Reading a minibinder interface, one mutation at a time

A helical glutamate, a few residues beyond a strand bearing two leucines, marks this site on the cytotoxic translational repressor of a Hyphomicrobiales toxin-antitoxin stability system. Another helix adds lysines, serines, leucines and a glutamine. The binder is a 93-residue miniprotein.

Target: MSVELSLTSTFEKSIKKLPPDRQKGVKSKLSLFLQNPKTNSLRYRVLEPFDDIFIINGKGGDRIILKRISDKEYEVLDVGPHDNVYRRWNRRSLAPA

Starting binder: SEEERLALAEAEEEVRRGFDDDDPAIQAALAQDIASILALARERGLRTEEEVARLVRRLRRERRGGVILFLENERQVRAFVRAVLRVRRRLEQ

Here is the predicted structure of the unmutated complex.
């Protein structure tokens, strides 16, 4: 199953903050995602309490945040170390749905 | 088609040699994008290296697509475009 991505400005700013080897790792994982989002090494899962925000693993402790637009379209929202990404996104999820 | 799959596999090998990145995931995604860009180029009657490069640059500016979004410089764009045209040439034999 193949998908298409669109990149947000937040993602583009965040990936540039990573060292080059981790940037390459992010691109590698997104390349696997493009081919099959459910590839085991990605650990594709929803970010609770959202129903359309998903997380996959980058290199090492990095996490990549995606929004599912449709079955074949995802927007890449953000990337970064696990604690930083969860802190940023947990603040946004403090309001009840 | 089987002929198209073979041509794409050969283009993937060629891109690997010229791209200087042998990550299997990136190479597979490049092959997928080669097929997609070739289909668009055929649909729009784009035939030259410069015409196809302009298409790729536009898609990248629009921040939509697959692995072409991760090409870092003009050399990589040109290598990708040459691979698209090589596949086209093989299919036209």
């Amino acid at each position: 199953m193949s998908v298409e991505l669109s990149l947000t400005s937040t993602f583009e700013k965040s990936i540039k903050k990573l060292p080059p080897d981790r940037q390459k790792g992010v691109k590698s994982k997104l390349s696997l995602f493009l081919q099959n989002p459910k590839t085991n090494s990605l650990r594709y899962r929803v970010l609770e309490p959202f129903d359309d925000i998903f997380i996959i693993n980058g290199k090492g402790g990095d996490r990549i945040i995606l929004k599912r637009i449709s079955d074949k379209e995802y927007e890449v929202l953000d990337v970064g170390p696990h604690d930083n990404v969860y802190r940023r996104w947990n603040r946004r999820s403090l309001a009840p749905a | 088609s089987e002929e198209e799959r073979l041509a794409l596999a050969e283009a993937e090998e060629e891109v690997r040699r010229g791209f200087d990145d042998d990550d299997p995931a990136i190479q597979a995604a490049l092959a997928q994008d080669i097929a997609s860009i070739l289909a668009l180029a055929r649909e729009r009657g784009l035939r030259t290296e410069e015409e196809v490069a302009r298409l790729v640059r536009r898609l990248r500016r629009e921040r939509r697509g697959g692995v072409i979004l991760f090409l870092e410089n003009e050399r990589q764009v040109r290598a990708f475009v040459r691979a698209v045209l090589r596949v086209r040439r093989r299919l036209e034999q």

All structures and binding effects here are computed, not measured. Each design carries one mutation and is compared with the parent, meaning the best design up to that point.

Design 1 puts alanine in place of Glu13, a residue in the binder's first helix with no steady target contact. What happens to predicted binding?

Result: It stays about the same, and the parent is kept. Ala13 also makes no steady contact. Elsewhere, binder Phe19, Asp20 and Ala28 gain contacts, while Asp23, Ala25 and Arg63 each lose one, with no apparent net effect.

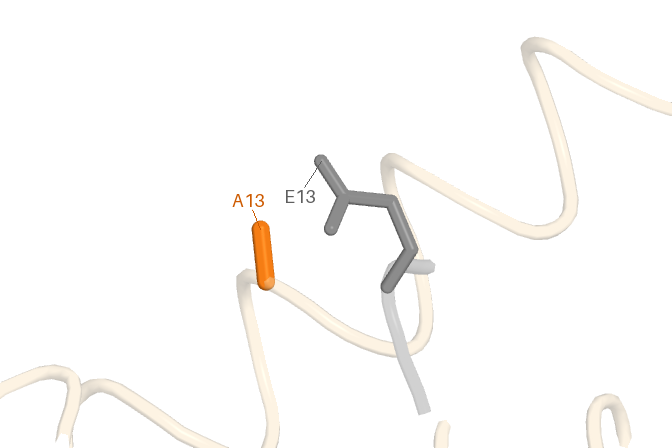
Alanine in place of Glu13, with the old binder laid onto the new pose and no target residue near enough to draw; close-ups show the old side chain in gray, the new in orange and target residues in blue. Here and below, any dashes link polar atoms that lie close in one sampled model; the text counts only contacts that most of the models share.

Design 2 has alanine in place of Val67, a binder loop residue that only grazes target Leu34. Does this make the binder bind better in the model?

Result: Yes, predicted binding rises sharply, and this design becomes the parent. Ala67 grazes Leu34 too, so the contacts do not explain the gain. Perhaps the smaller side chain lets the loop settle more comfortably against the target.

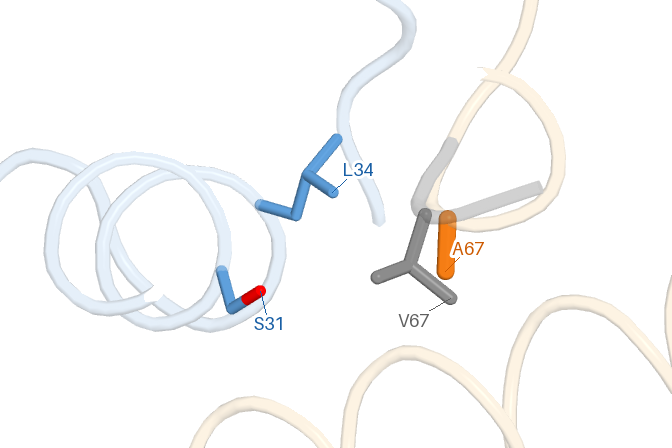
Alanine in place of Val67, with target Ser31 and Leu34.

Design 3 has valine in place of Ala28, which lies in the binder's second helix and brushes target Gln35. Is predicted binding lower or higher?

Result: Neither; it is essentially unchanged, and the parent stays. Val28 rests more fully against Gln35, but a little extra nonpolar contact with a polar side chain seems to be worth little.

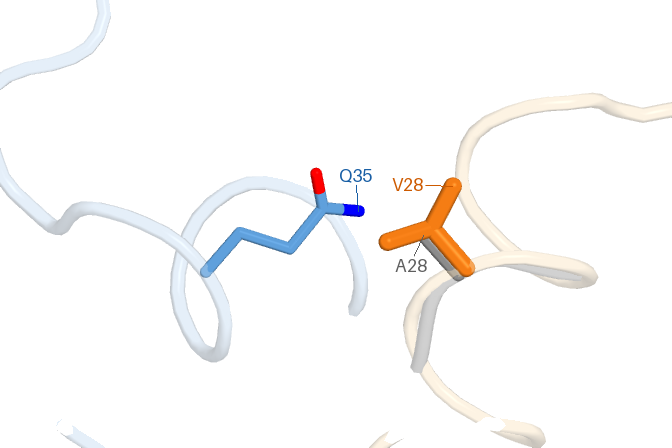
Valine in place of Ala28, with target Gln35.

Design 4 has arginine in place of Leu69, a binder loop residue nestled against target Leu5 and Leu7. Is it predicted to be a stronger binder than the parent, or a weaker one?

Result: A much weaker one, so the mutation is dropped. The model finds no reliable placement for this binder, leaving its contacts unknown. A charged group is probably costly among leucines, which cannot replace the water it must shed.

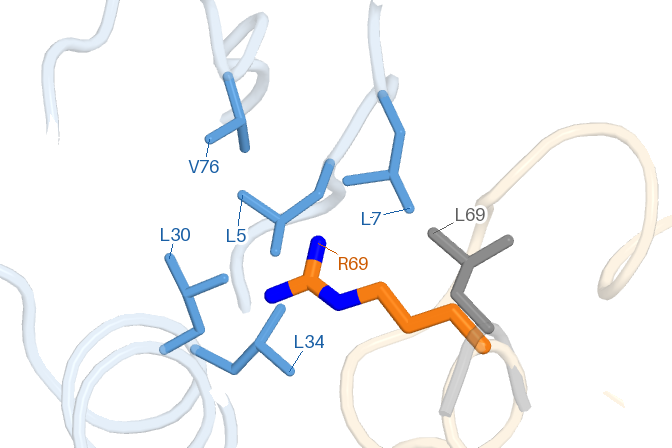
Arginine in place of Leu69, laid onto the parent's pose, with target Leu5, Leu7, Leu30, Leu34 and Val76.

Design 5 has isoleucine in place of Gly18, a residue of the binder's first helix with no lasting target contact. Should this mutation go forward?

Result: Yes; it is predicted to improve binding, and the new parent carries both Ile18 and Ala67. Ile18 makes no steady target contact either, so any explanation is indirect. Glycine is flexible and a poor helix former, and replacing it may steady the binder's fold.

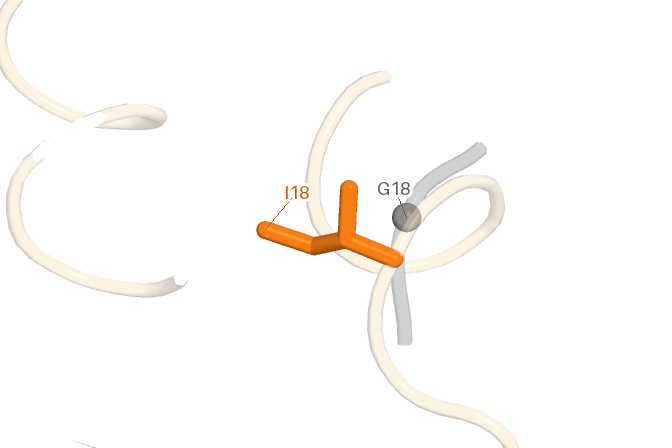
Isoleucine in place of Gly18, with no target residue near enough to draw.

Design 6 introduces phenylalanine in place of Ala25. This alanine, in the binder's second helix, lies against target Leu32 and hydrogen-bonds through its backbone to target Gln35. What happens to binding in the model?

Result: It decreases, and the parent is retained. Phe25 touches Ser31 as well as Leu32, but the backbone hydrogen bond disappears, as does the contact between binder Gln32 and target Gln35. The ring may be too bulky for the helices to sit as before.

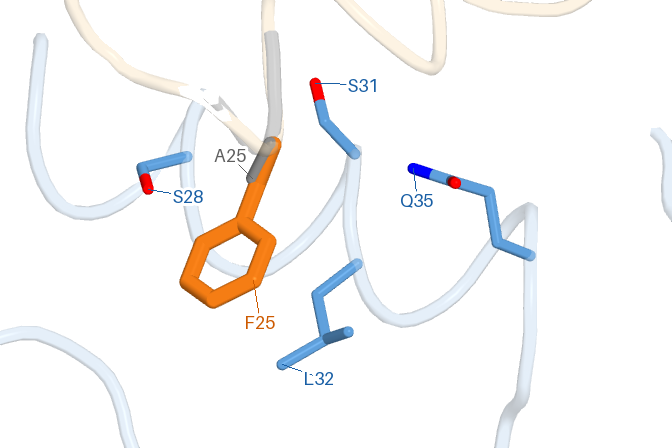
Phenylalanine in place of Ala25, with target Ser28, Ser31, Leu32 and Gln35.

Design 7 has glycine in place of Phe19, a binder loop residue that holds no steady contact with the target in the parent. Does predicted binding improve?

Result: No, it stays about level, and the parent is unchanged. Gly19 likewise has no steady contact. The interface apparently does not depend on this aromatic ring.

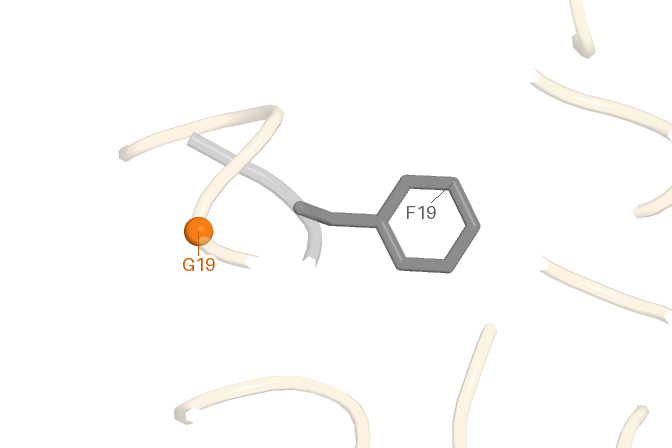
Glycine in place of Phe19, with the old binder laid onto the new pose and no target residue near enough to draw.

Design 8 has leucine in place of Ala53, in the binder's third helix and without a steady target contact. Is computed binding lower or higher afterward?

Result: Neither; it is much the same, so the parent remains. Leu53 does not engage the target, and both residues suit a helix, which may be why the exchange matters so little.

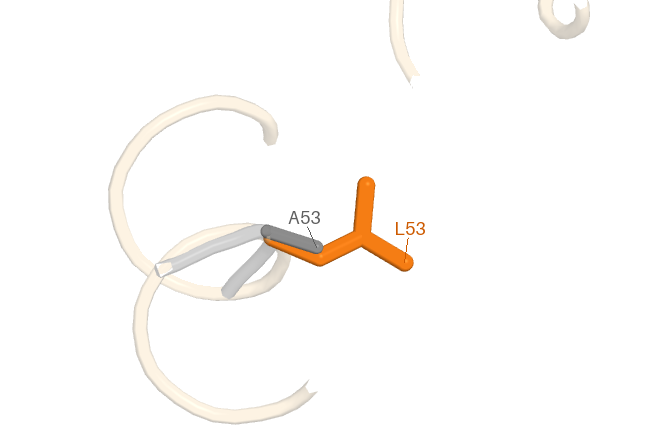
Leucine in place of Ala53, with no target residue near enough to draw.

Design 9 has isoleucine in place of Ala25, the binder residue that touches target Leu32 and makes a backbone hydrogen bond to Gln35. Does the model describe a stronger binder or a weaker one?

Result: A weaker one, and Ala25 stays. Ile25 contacts Ser31 and Leu32 and keeps the hydrogen bond, so losing that bond cannot explain both results at this position. Isoleucine and phenylalanine each add bulk beside Ser31, which suggests that space is tight.

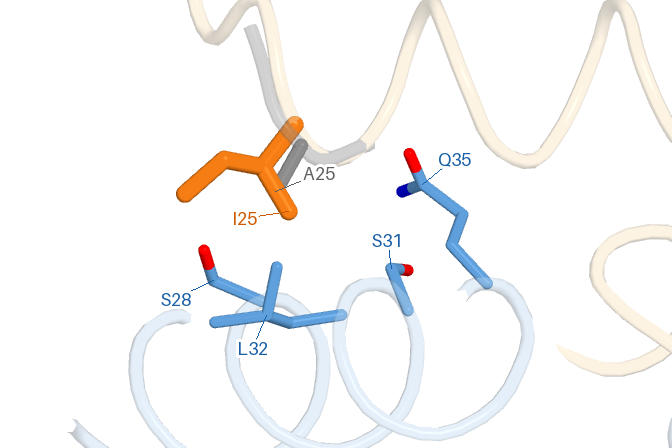
Isoleucine in place of Ala25, with target Ser28, Ser31, Leu32 and Gln35.

Design 10 puts valine back in place of binder Ala67, which skims target Leu34, this time with Ile18 present. Should the mutation be adopted?

Result: No; it is predicted to undermine binding severely. Val67 lightly touches both Ser31 and Leu34. That small difference hardly explains so large a loss, though crowding is plausible. Alanine is favored with either glycine or isoleucine at position 18.

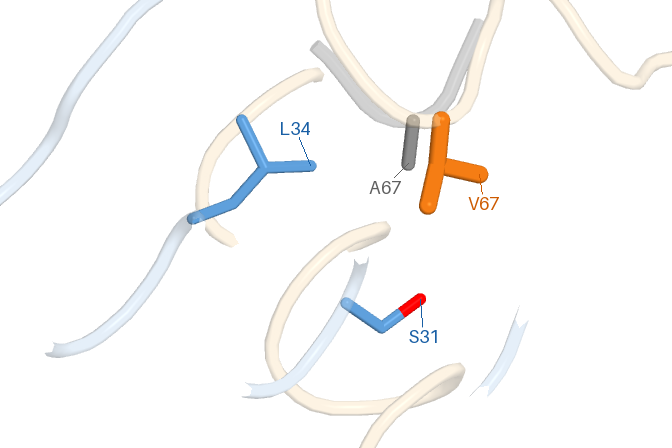
Valine in place of Ala67, with target Ser31 and Leu34.

Design 11 introduces tyrosine in place of Arg63. This binder loop residue makes a backbone-to-backbone hydrogen bond with target Leu7, lies against Leu7 and Glu12, and forms a salt bridge with Glu12. What happens to predicted binding?

Result: It falls steeply, and the parent is kept. Tyr63 preserves the backbone bond and the packing but has no positive charge for the salt bridge, the likely source of the loss. Binder Gln32 also loses touch with target Gln35.

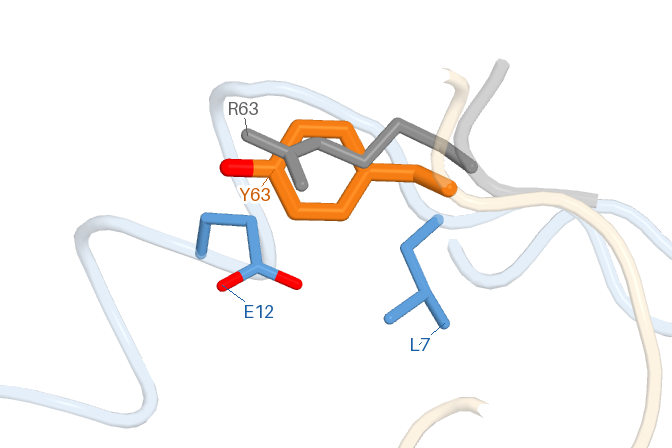
Tyrosine in place of Arg63, with target Leu7 and Glu12.

Design 12 has histidine in place of Arg63, again the binder's partner for target Leu7 and Glu12. Does it bind better in the model?

Result: No, it is predicted to bind far worse and is set aside. His63 keeps the backbone bond to Leu7 and hydrogen-bonds to Glu12, but the packing and salt bridge are gone. A shorter, mostly neutral side chain seems a poor substitute for arginine.

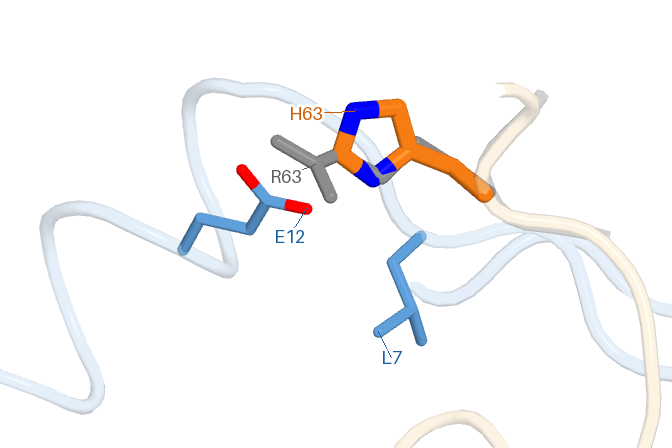
Histidine in place of Arg63, with target Leu7 and Glu12.

Design 13 has isoleucine in place of Ala29, which sits in the binder's second helix against target Ser31. Is predicted binding lower or higher?

Result: Far lower, so Ala29 is retained. No dependable pose emerges, and new contacts cannot be assigned. Position 29 is one helical turn from position 25, and a branched side chain probably overfills the same narrow gap.

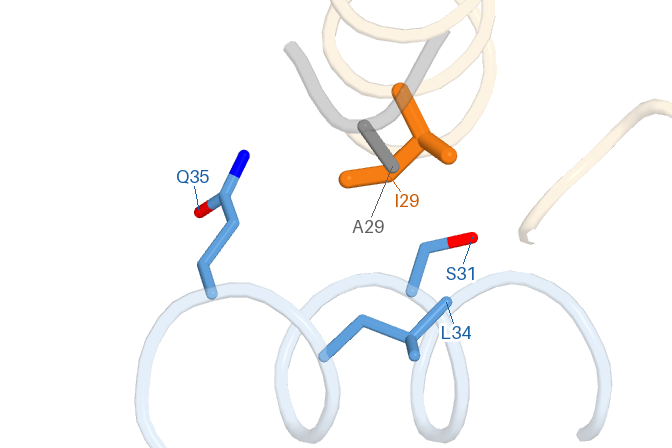
Isoleucine in place of Ala29, with target Ser31, Leu34 and Gln35.

Design 14 has leucine in place of Asp23, a binder loop residue hydrogen-bonded to target Ser28. Is the expected binding stronger or weaker than the parent's?

Result: Much weaker, and the mutation is discarded. Leu23 cannot make that side-chain hydrogen bond and merely brushes target Lys24. Design 1 lost the bond without a net cost, though binder Asp20 then bonded to Ser28. The serine may need a polar partner, and aspartate may also help cap the binder's second helix.

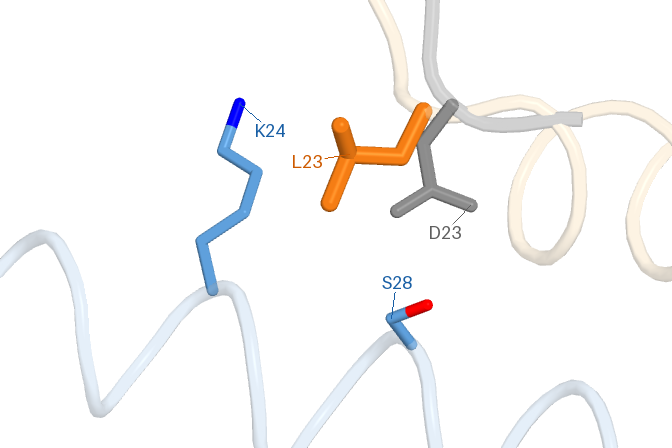
Leucine in place of Asp23, with target Lys24 and Ser28.

Design 15 has glutamate in place of Ile26, which reaches from the binder's second helix to lie against target Lys24, Lys27 and Ser28. Should this mutation be carried forward?

Result: No; predicted binding drops heavily. Glu26 forms a salt bridge with Lys24, and binder Phe70 gains contact with target Leu5, but the isoleucine's packing is lost. Lysine has a long hydrocarbon stem, and covering those stems appears to be worth more here than pairing with one charged tip.

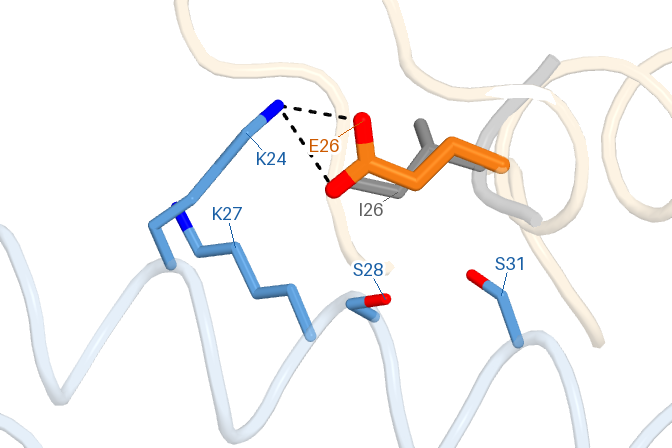
Glutamate in place of Ile26, with target Lys24, Lys27, Ser28 and Ser31.

Design 16 introduces methionine in place of binder Arg63, which contacts target Leu7 and pairs its charge with Glu12. What happens to computed binding?

Result: It decreases greatly, and the parent stands. Met63 keeps the backbone bond and packs against both residues, while the salt bridge and the contact of binder Gln32 with target Gln35 vanish. All three replacements at position 63 keep the backbone bond and lose the salt bridge, pointing to the charge as the missing feature.

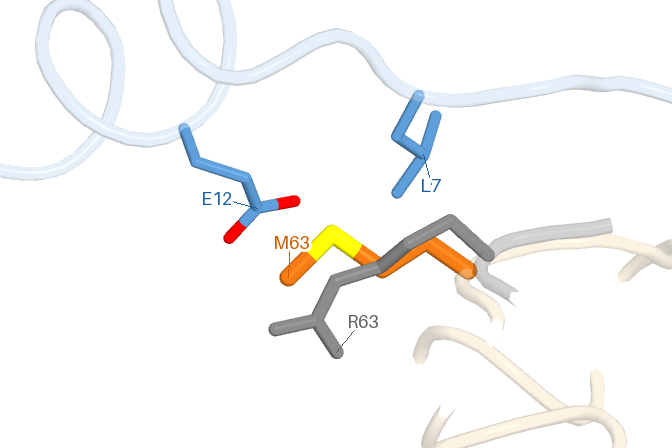
Methionine in place of Arg63, with target Leu7 and Glu12.

The best design overall is design 5, with alanine in place of Val67 and isoleucine in place of Gly18. It is predicted to bind far better than the starting binder, and its interface is modelled with confidence.

Final binder: SEEERLALAEAEEEVRRIFDDDDPAIQAALAQDIASILALARERGLRTEEEVARLVRRLRRERRGGAILFLENERQVRAFVRAVLRVRRRLEQ

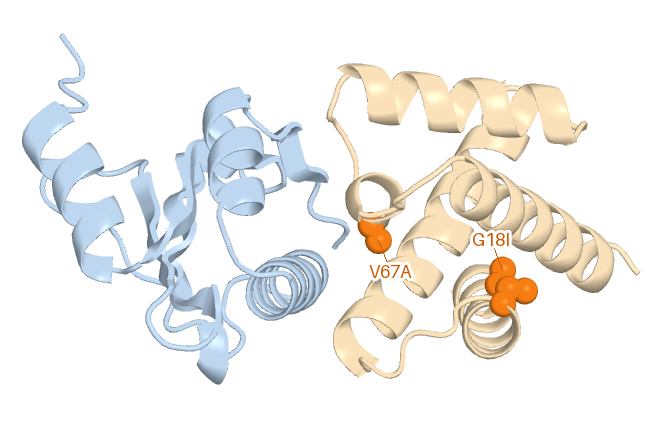
The whole final complex, with the target in pale blue, the binder in pale orange and the side chains that differ from the start as orange spheres.

Along the target's strand, the predictions favor a binder loop with arginine at 63 to pair with Glu12 and a hydrophobic leucine at 69 against Leu5 and Leu7. Backbone hydrogen bonds from binder Arg63 to Leu7 and from Gly65 to Leu5 accompany them.

Along the target's helix, they favor aspartate at binder position 23 for Ser28, nonpolar isoleucine at 26 across Lys24 and Lys27, and small alanines at 25, 29 and 67, near Ser31, Leu32 and Leu34. The modelled interface also includes binder contacts that no mutation probes: Phe70 against Lys27 and Leu30, Gln32 against Gln35, and salt bridges from Asp21 to Lys24 and Glu72 to Lys27. Away from the target, isoleucine is preferred to glycine at 18, while positions 13, 19 and 53 tolerate the changes tried, as does 28 beside Gln35.

The predictions argue against added bulk at 25, 29 or 67, charge at 26 or 69, a nonpolar replacement at 23, and giving up the positive charge at 63.